Designing a nanobody against ribosomal protein S9

The surface covered by this nanobody is a largely helical patch on 30S ribosomal protein S9 from the Patescibacteria group, where charged side chains mingle with threonines and aliphatic residues.

Target sequence: MPVKKQKKETVKKYYEAVGRRKTVTARARVMLGVKKEEITVNGRAFSEYFKSKEQLAIVRSPFVKTGITEFSVTLKVMGGGLQAQAVASRHAISRALVIAQPELKTILKTVDFLTRDPRKKERKKPGLKGARRAPQWSKR

Starting nanobody: EVQLVESGGGLVQAGGSLRLSCAASGSNVRFNGAGWYRQAPGKQRVVVASIDDDGKAEYSNSVKGRFTISRDNAKNTVYLQMNSLKPEDTAVYYCWLIKNRDDMYWGQGTQVTVSS

A model of the two together, with the target as the first chain:
């Protein structure tokens, strides 16, 4: 019956949000006010997980844009390639930051970090609609 | 290229007012968003106010009702009117401007000190 009440580990409050890019999902748990600037991805250091300087910058950019320097982030990412995972992580972190401090919404919205590009069609056109002229490209 | 210059900081007694200005210079300056951070001694930088290209403002709870952000697009200037100042408002105040997604600029900071 009464489970032994474990004293909870003293954990600073974290803010959680999900981000997406294409088919990729990222879940971010962000703690603020932590002196160590640390990001982990799927249990690994983010600099071991993301190797490209561009991808590392993408993941850090919400903190750069908001000027927050004291944070710890745990990311769980699924699907897609590393570039899309970095973008999904940026989306997740940005949404978590707005939950933590709603006044950050304007800056993150203005730099476009709060929108997952919903259904937008990347200009991959199926311009095949007009291609009815050409045999549907492969036959169709 | 955009350069930002803050002004209007200084020493003021509690209950007093200050008006900070942030003037942007450079060719073809337009911005989609602007705002102010502050950083108190020993603390991390926090956003206190922001304003978008439609003039809609947002404030942190600690300054809401006391501070007013505004922009003058003809002068490329952003203002922060700070009323009913408290010692807790003592900090270096930095302005920021976002011209577009990849172009964000920061000021050098201006000191505000509120004595009790």
């Amino acid at each position: 019956m009464p489970v032994k009440k474990q004293k909870k580990e003293t954990v600073k409050k974290y803010y959680e949000a999900v981000g997406r890019r294409k088919t990729v999902t990222a879940r971010a748990r962000v703690m603020l006010g932590v002196k160590k600037e640390e990001i982990t991805v799927n249990g690994r250091a983010f600099s071991e997980y993301f190797k490209s300087k561009e991808q590392l910058a993408i993941v850090r950019s919400p903190f750069v844009k908001t000027g927050i320097t004291e944070f710890s982030v745990t990311l769980k990412v699924m699907g897609g390639g590393l570039q899309a995972q970095a973008v999904a992580s940026r989306h997740a972190i940005s949404r978590a930051l707005v939950i933590a401090q709603p006044e950050l919404k304007t800056i993150l919205k203005t730099v476009d970090f709060l929108t997952r590009d919903p259904r937008k069609k990347e200009r991959k056109k199926p311009g095949l609609k007009g291609a009815r002229r050409a045999p549907q490209w492969s036959k169709r | 290229e955009v350069q930002l210059v803050e002004s209007g900081g200084g020493l003021v007694q509690a209950g007093g007012s200050l008006r900070l200005s942030c003037a942007a210079s450079g060719s073809n300056v337009r911005f989609n968003g602007a705002g102010w951070y502050r950083q108190a001694p020993g603390k991390q930088r926090v956003v206190v106010a922001s304003i978008d290209d439609d003039g809609k403002a947002e404030y942190s709870n600690s300054v809401k009702g006391r501070f007013t952000i505004s922009r003058d697009n003809a002068k490329n200037t952003v203002y922060l009117q700070m009323n009913s100042l408290k010692p807790e408002d003592t900090a270096v105040y930095y302005c920021w401007l976002i011209k577009n997604r990849d172009d964000m600029y920061w000021g050098q900071g201006t000191q505000v000190t509120v004595s009790s």

Numbering is sequential along each chain, with no antibody scheme applied. The patch comprised the helical stretch P102 to V111, the loop residue D112, and a neighbouring segment from K65 to E70. At the outset, the nanobody's CDR2 met target T106, CDR3 lay over I107, T110 and V111, and the framework reached E103, L104 and the neighbouring segment.

All structures and binding effects here were computed from a model of the interface, not measured. Each round made substitutions in the template, the best nanobody up to that point.

Round 1. N32H+G33D+S50F gave a predicted loss. In CDR1, N32 and G33 had only grazed target T110, while S50 in CDR2 had rested against target T106 and hydrogen-bonded to it. The variant could not be placed reliably. Phenylalanine is bulky and lacks serine's hydroxyl, which suggests a cause, although either CDR1 substitution could have contributed.

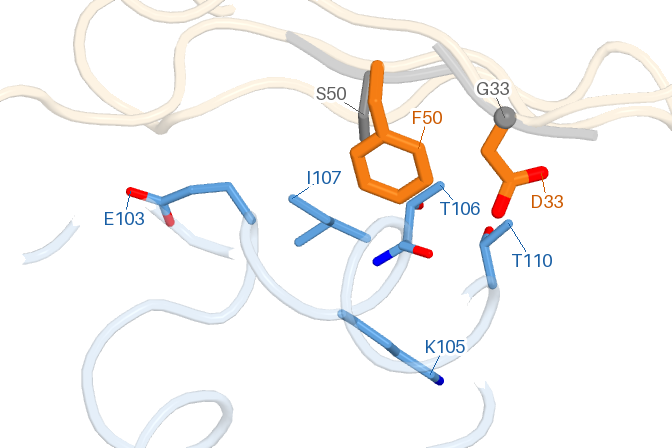
S50F and G33D near target E103, T106, I107 and T110, with old side chains gray, new ones orange and target residues blue. Here and below, any dashes link polar atoms that lie close in one sampled model; the text counts only contacts that most of the models share.

Round 2. With I51L+D52R, computed binding went down. Both CDR2 residues had been marginal to target T106, with D52 also brushing K109, and the new complex was too uncertain to read. Reversing a negative charge beside a lysine may have introduced repulsion, but the two substitutions were not separated.

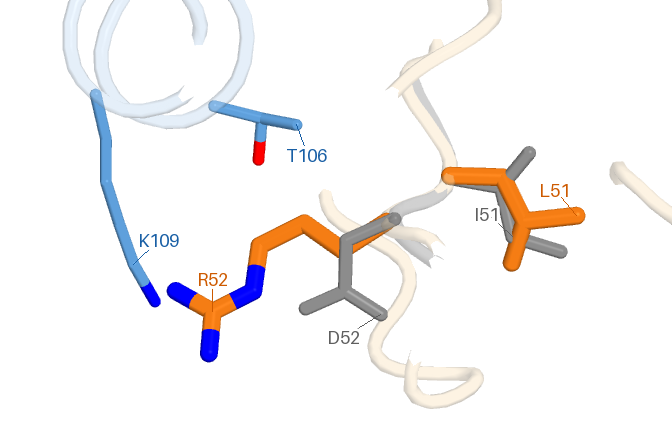
D52R and I51L with target T106 and K109.

Round 3. D52L+E58Y was predicted to be harmless, though no improvement, so the starting design remained the template. Faint CDR2 contacts became firmer: L52 lay against target T106 and K109, and Y58 against P102, E103 and K105. The nanobody's W96 also gained contact with T106, while its Y37 lost side-chain packing with T66. More packing did not by itself yield a better prediction.

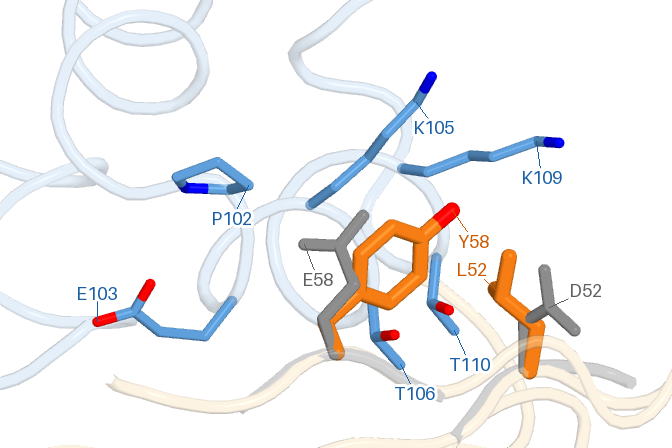
E58Y and D52L beside target P102, E103, K105, T106 and K109.

Round 4. I98L+D102S, both in CDR3, was predicted to be harmful. I98 had nestled among target I107, T110 and V111, whereas D102 had scarcely reached K65. No dependable binding arrangement emerged. Leucine is as hydrophobic as isoleucine but branches differently, so a poorer fit is conceivable, as is a cost from removing an acid near a lysine.

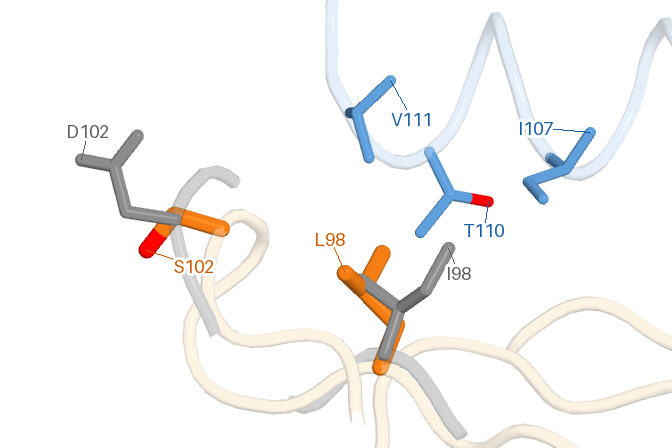
I98L and D102S, shown with target I107, T110 and V111.

Round 5. N32K+E58Y produced a predicted gain and became the template. K32 settled against target T110, which the asparagine had only skimmed, and Y58 lay along E103 and K105. Tyrosine offers a broad face to the hydrocarbon portions of such side chains, and here it replaced an acid that had sat near another acid. This came despite the nanobody's Y37 losing its T66 packing and K65 backbone hydrogen bond, and I98 leaving V111. Since E58Y had also appeared in the neutral round 3, the benefit may have depended on its companion.

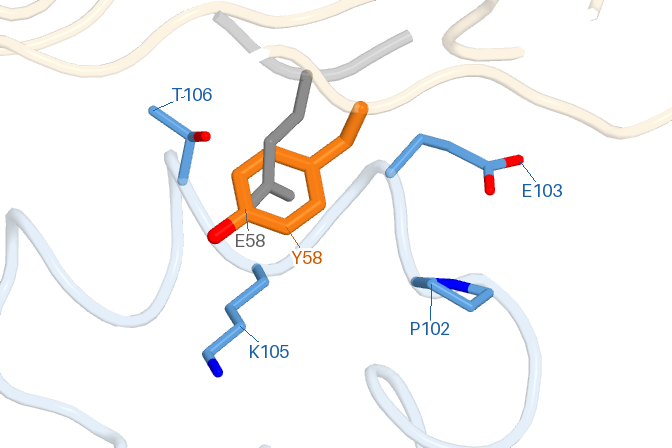
E58Y with target P102, E103, K105 and T106.

Round 6. For S50Y+I51S+Y59I, all in CDR2, the result was a large predicted loss. The template's S50 hydrogen-bonded to both target T106 and the backbone of E103, while I51 and Y59 were peripheral to those same residues. The variant's position was unresolved. Tyrosine probably could not fit where the small serine had, and the other substitutions may have disturbed the support for CDR2.

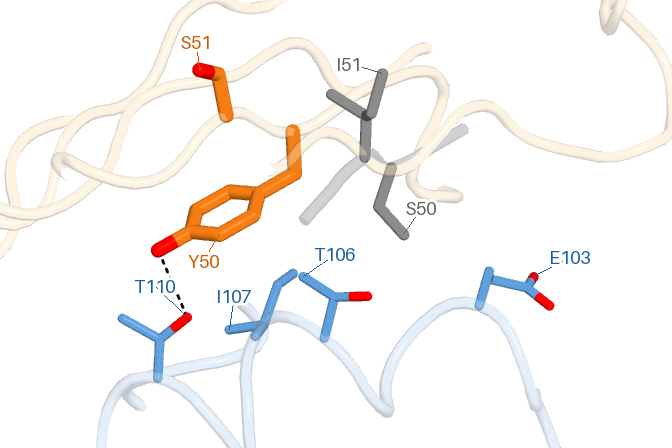
S50Y and I51S near target E103, T106, I107 and T110.

Round 7. S50H+W96K lowered computed binding. It replaced the hydrogen-bonding serine and, at the base of CDR3, a tryptophan that had covered target T106 and I107. No trustworthy complex was obtained. Histidine can form hydrogen bonds, but its ring may have been too large for the serine's place; the effect of the lysine was not isolated.

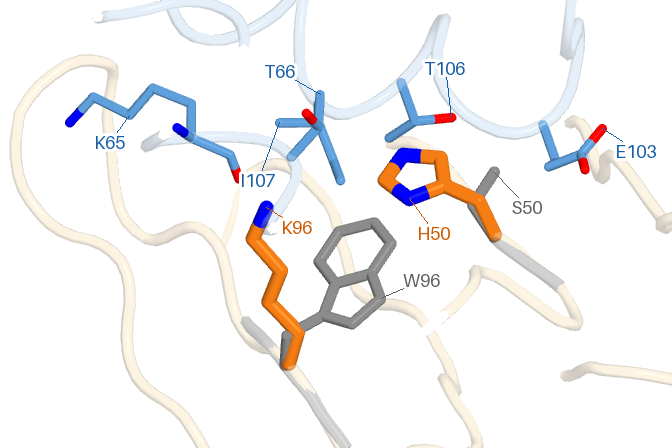
S50H and W96K with target K65, T66, E103, T106 and I107.

Round 8. I51P+D102H sent computed binding sharply down. I51 had made only glancing contact with target T106, and D102 with K65, so the old contacts explain little, and the new ones could not be determined. Proline removes a backbone hydrogen-bond donor and may have distorted the strand leading into CDR2.

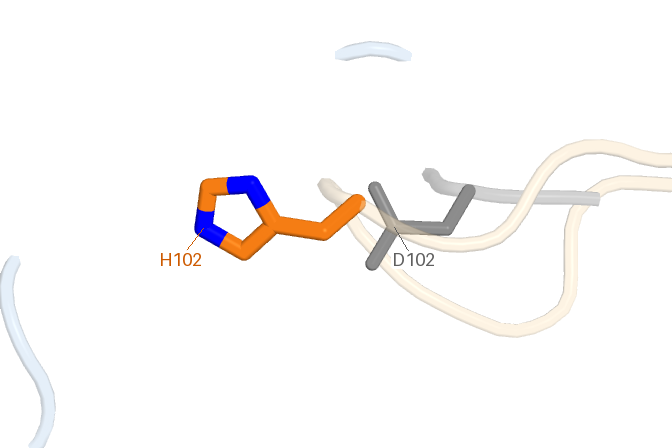
D102H, with no target residue near enough to be drawn.

Round 9. A predicted loss followed Y58R+I98V. Y58 had leaned on target E103 and K105, and I98 on I107 and T110, but the variant found no convincing placement. Arginine might have paired with E103, yet it would also have approached the positive K105. Valine, shorter than isoleucine, may have left the nonpolar contact underfilled.

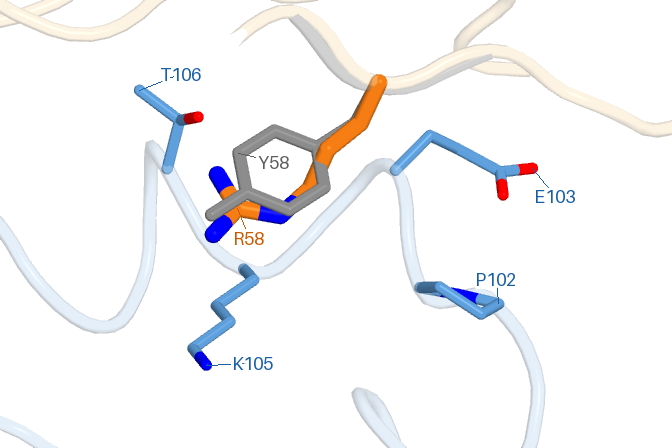
Y58R beside target P102, E103, K105 and T106.

Round 10. S50Y+Y58A+R101V was predicted to be harmful. It altered the serine bonded to target E103 and T106, stripped away the ring over E103 and K105, and shortened the CDR3 residue that had reached V111 and D112. With the modelled complex uncertain and several contacts at stake, no single cause could be assigned.

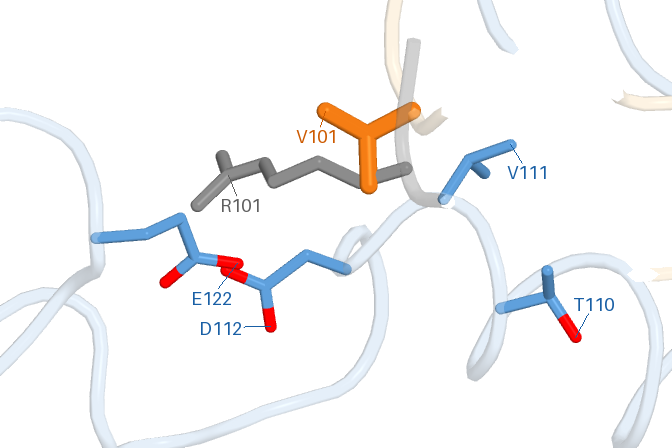
R101V with target T110, V111, D112 and E122.

Round 11. Computed binding fell with S50Q+Y58I+I98V, and the variant's orientation remained unclear. Glutamine is polar, but probably too long to reproduce serine's bonds to target E103 and T106. At the other positions, smaller branched side chains may have covered less of E103 and K105, and of I107 and T110.

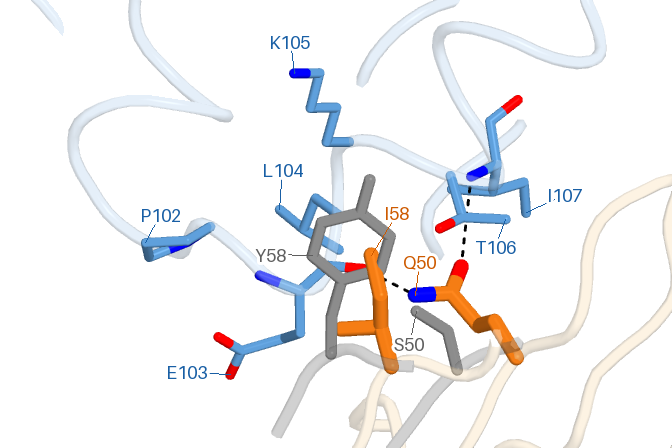
S50Q and Y58I along the target stretch from P102 to I107.

Round 12. I51L+W96R+I98M brought a large predicted gain and became the template. M98 spanned target T106, I107 and T110, adding T106 to the isoleucine's contacts. R96 only brushed K65 and I107, giving up the tryptophan's packing, and L51 stayed marginal to T106. Elsewhere, the nanobody's D53 and D54 formed salt bridges with target K109, and its M104 met T110. Its K32 lost contact with T110, and its Q44 lost hydrogen bonds to the T69 and E70 backbone. Flexible methionine, together with the removal of a bulky ring, may have let the nanobody sit better on the helix, though no substitution can be credited alone.

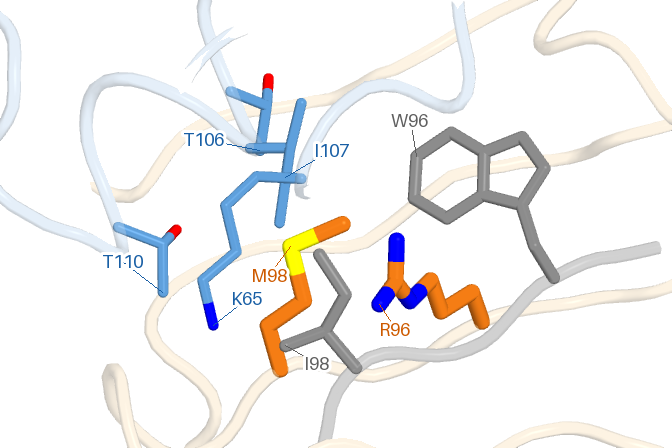
I98M and W96R with target K65, T106, I107 and T110.

Round 13. Y58H+R101H+M104T caused a large predicted loss. In the template, Y58 covered target P102, E103 and K105, and M104 in CDR3 covered I107 and T110. R101 touched V111 and E122 and formed a salt bridge with D112. The variant gave no reliable geometry, but every replacement was smaller, so reduced coverage is a reasonable inference.

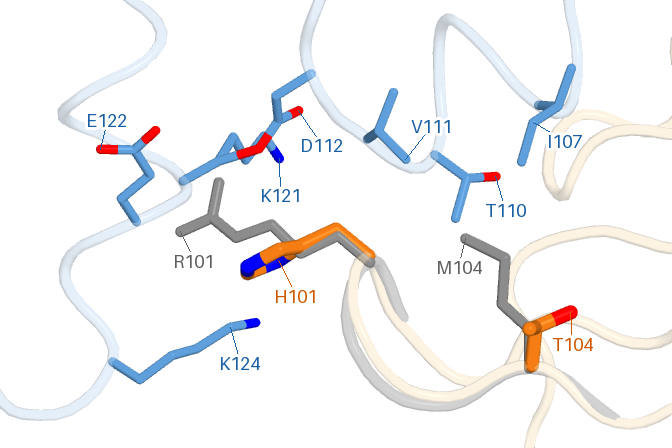
R101H and M104T near target I107, T110, V111, D112 and E122.

Round 14. S50K+Y58F+M104Y was predicted to be very harmful, and its contacts could not be established. Lysine would have been a long, charged occupant of the serine's site by target E103 and T106, and tyrosine a rigid substitute for methionine against I107 and T110. Y58F removed only a hydroxyl, but in this company it could not show whether that group mattered.

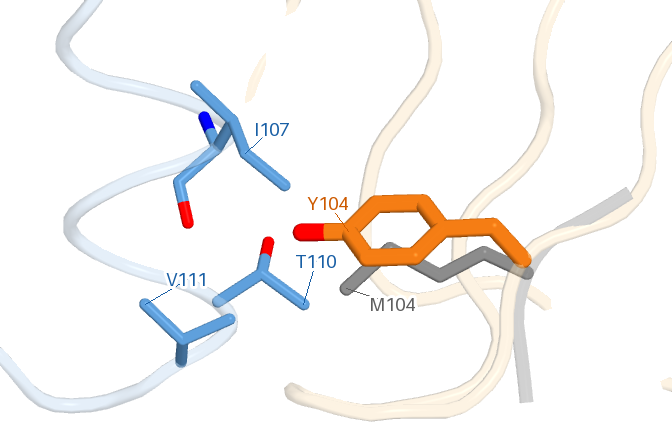
M104Y with target I107, T110 and V111.

Round 15. R101K+D103N, both in CDR3, was predicted to be helpful and was carried into the template. K101 kept the contact with target V111 but lost the arginine's E122 contact and D112 salt bridge. Nanobody position 103 had no consistent partner before or after. The contacts do not explain the gain, though they suggest that this salt bridge was dispensable.

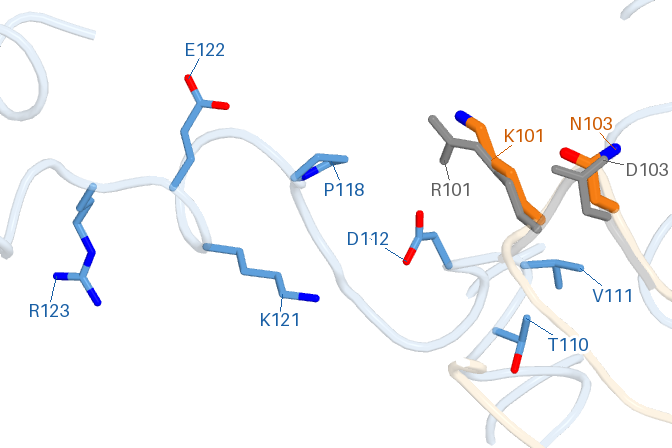
R101K and D103N with target V111, D112, K121 and E122.

Round 16. With D52Q+M98K, computed binding dropped steeply. The template's D52 formed a salt bridge with target K109, and M98 lay across T106, I107 and T110. The variant could not be positioned with confidence. Glutamine removed the charge facing K109, while lysine brought a charge to a largely nonpolar contact, and either could have been costly.

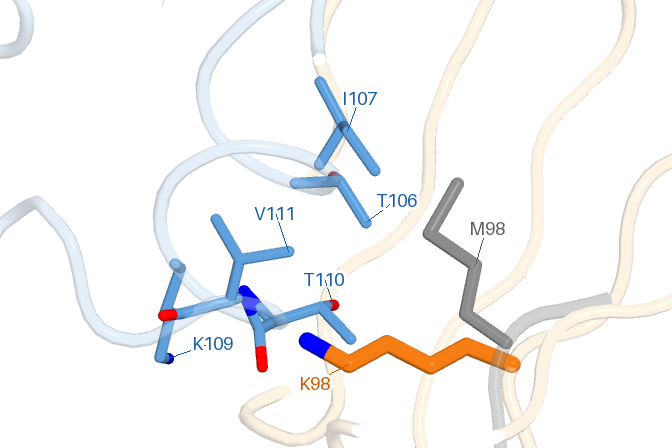
M98K beside target T106, I107, K109, T110 and V111.

The best design was the template from round 15, carrying N32K+I51L+E58Y+W96R+I98M+R101K+D103N. It showed a large predicted gain over the start, with moderate confidence in the modelled interface.

Final nanobody: EVQLVESGGGLVQAGGSLRLSCAASGSNVRFKGAGWYRQAPGKQRVVVASLDDDGKAYYSNSVKGRFTISRDNAKNTVYLQMNSLKPEDTAVYYCRLMKNKDNMYWGQGTQVTVSS

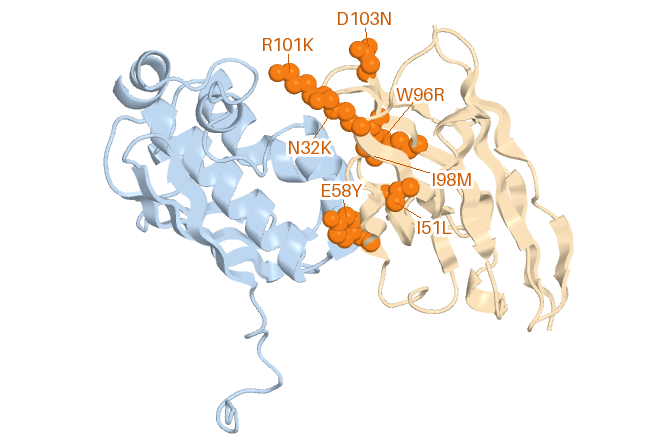
The whole final complex, with the target pale blue, the nanobody pale orange and side chains that differ from the start as orange spheres.

For this target, the predictions favor a binder concentrated on the helical stretch from P102 to V111. At its centre they favor a small hydroxyl side chain at nanobody position 50, hydrogen-bonded to target T106 and the E103 backbone. Beside it, they favor tyrosine at 58 over target P102, E103 and K105, with framework V47 and S60 also meeting E103. Flexible, hydrophobic methionines at nanobody positions 98 and 104 suit target I107 and T110, and the acidic cluster D52, D53 and D54 complements target K109. Lysine at 101 supplies a long side chain against target V111. The early framework hydrogen bonds to the target's K65 to E70 segment appeared expendable.

The predictions argue against larger residues at nanobody position 50, proline or serine at 51, replacing Y58, shortening or charging 98, exchanging M104 for threonine or tyrosine, and putting a positive charge opposite target K109. Because every substitution was tested in combination, these preferences remain inferences about individual positions.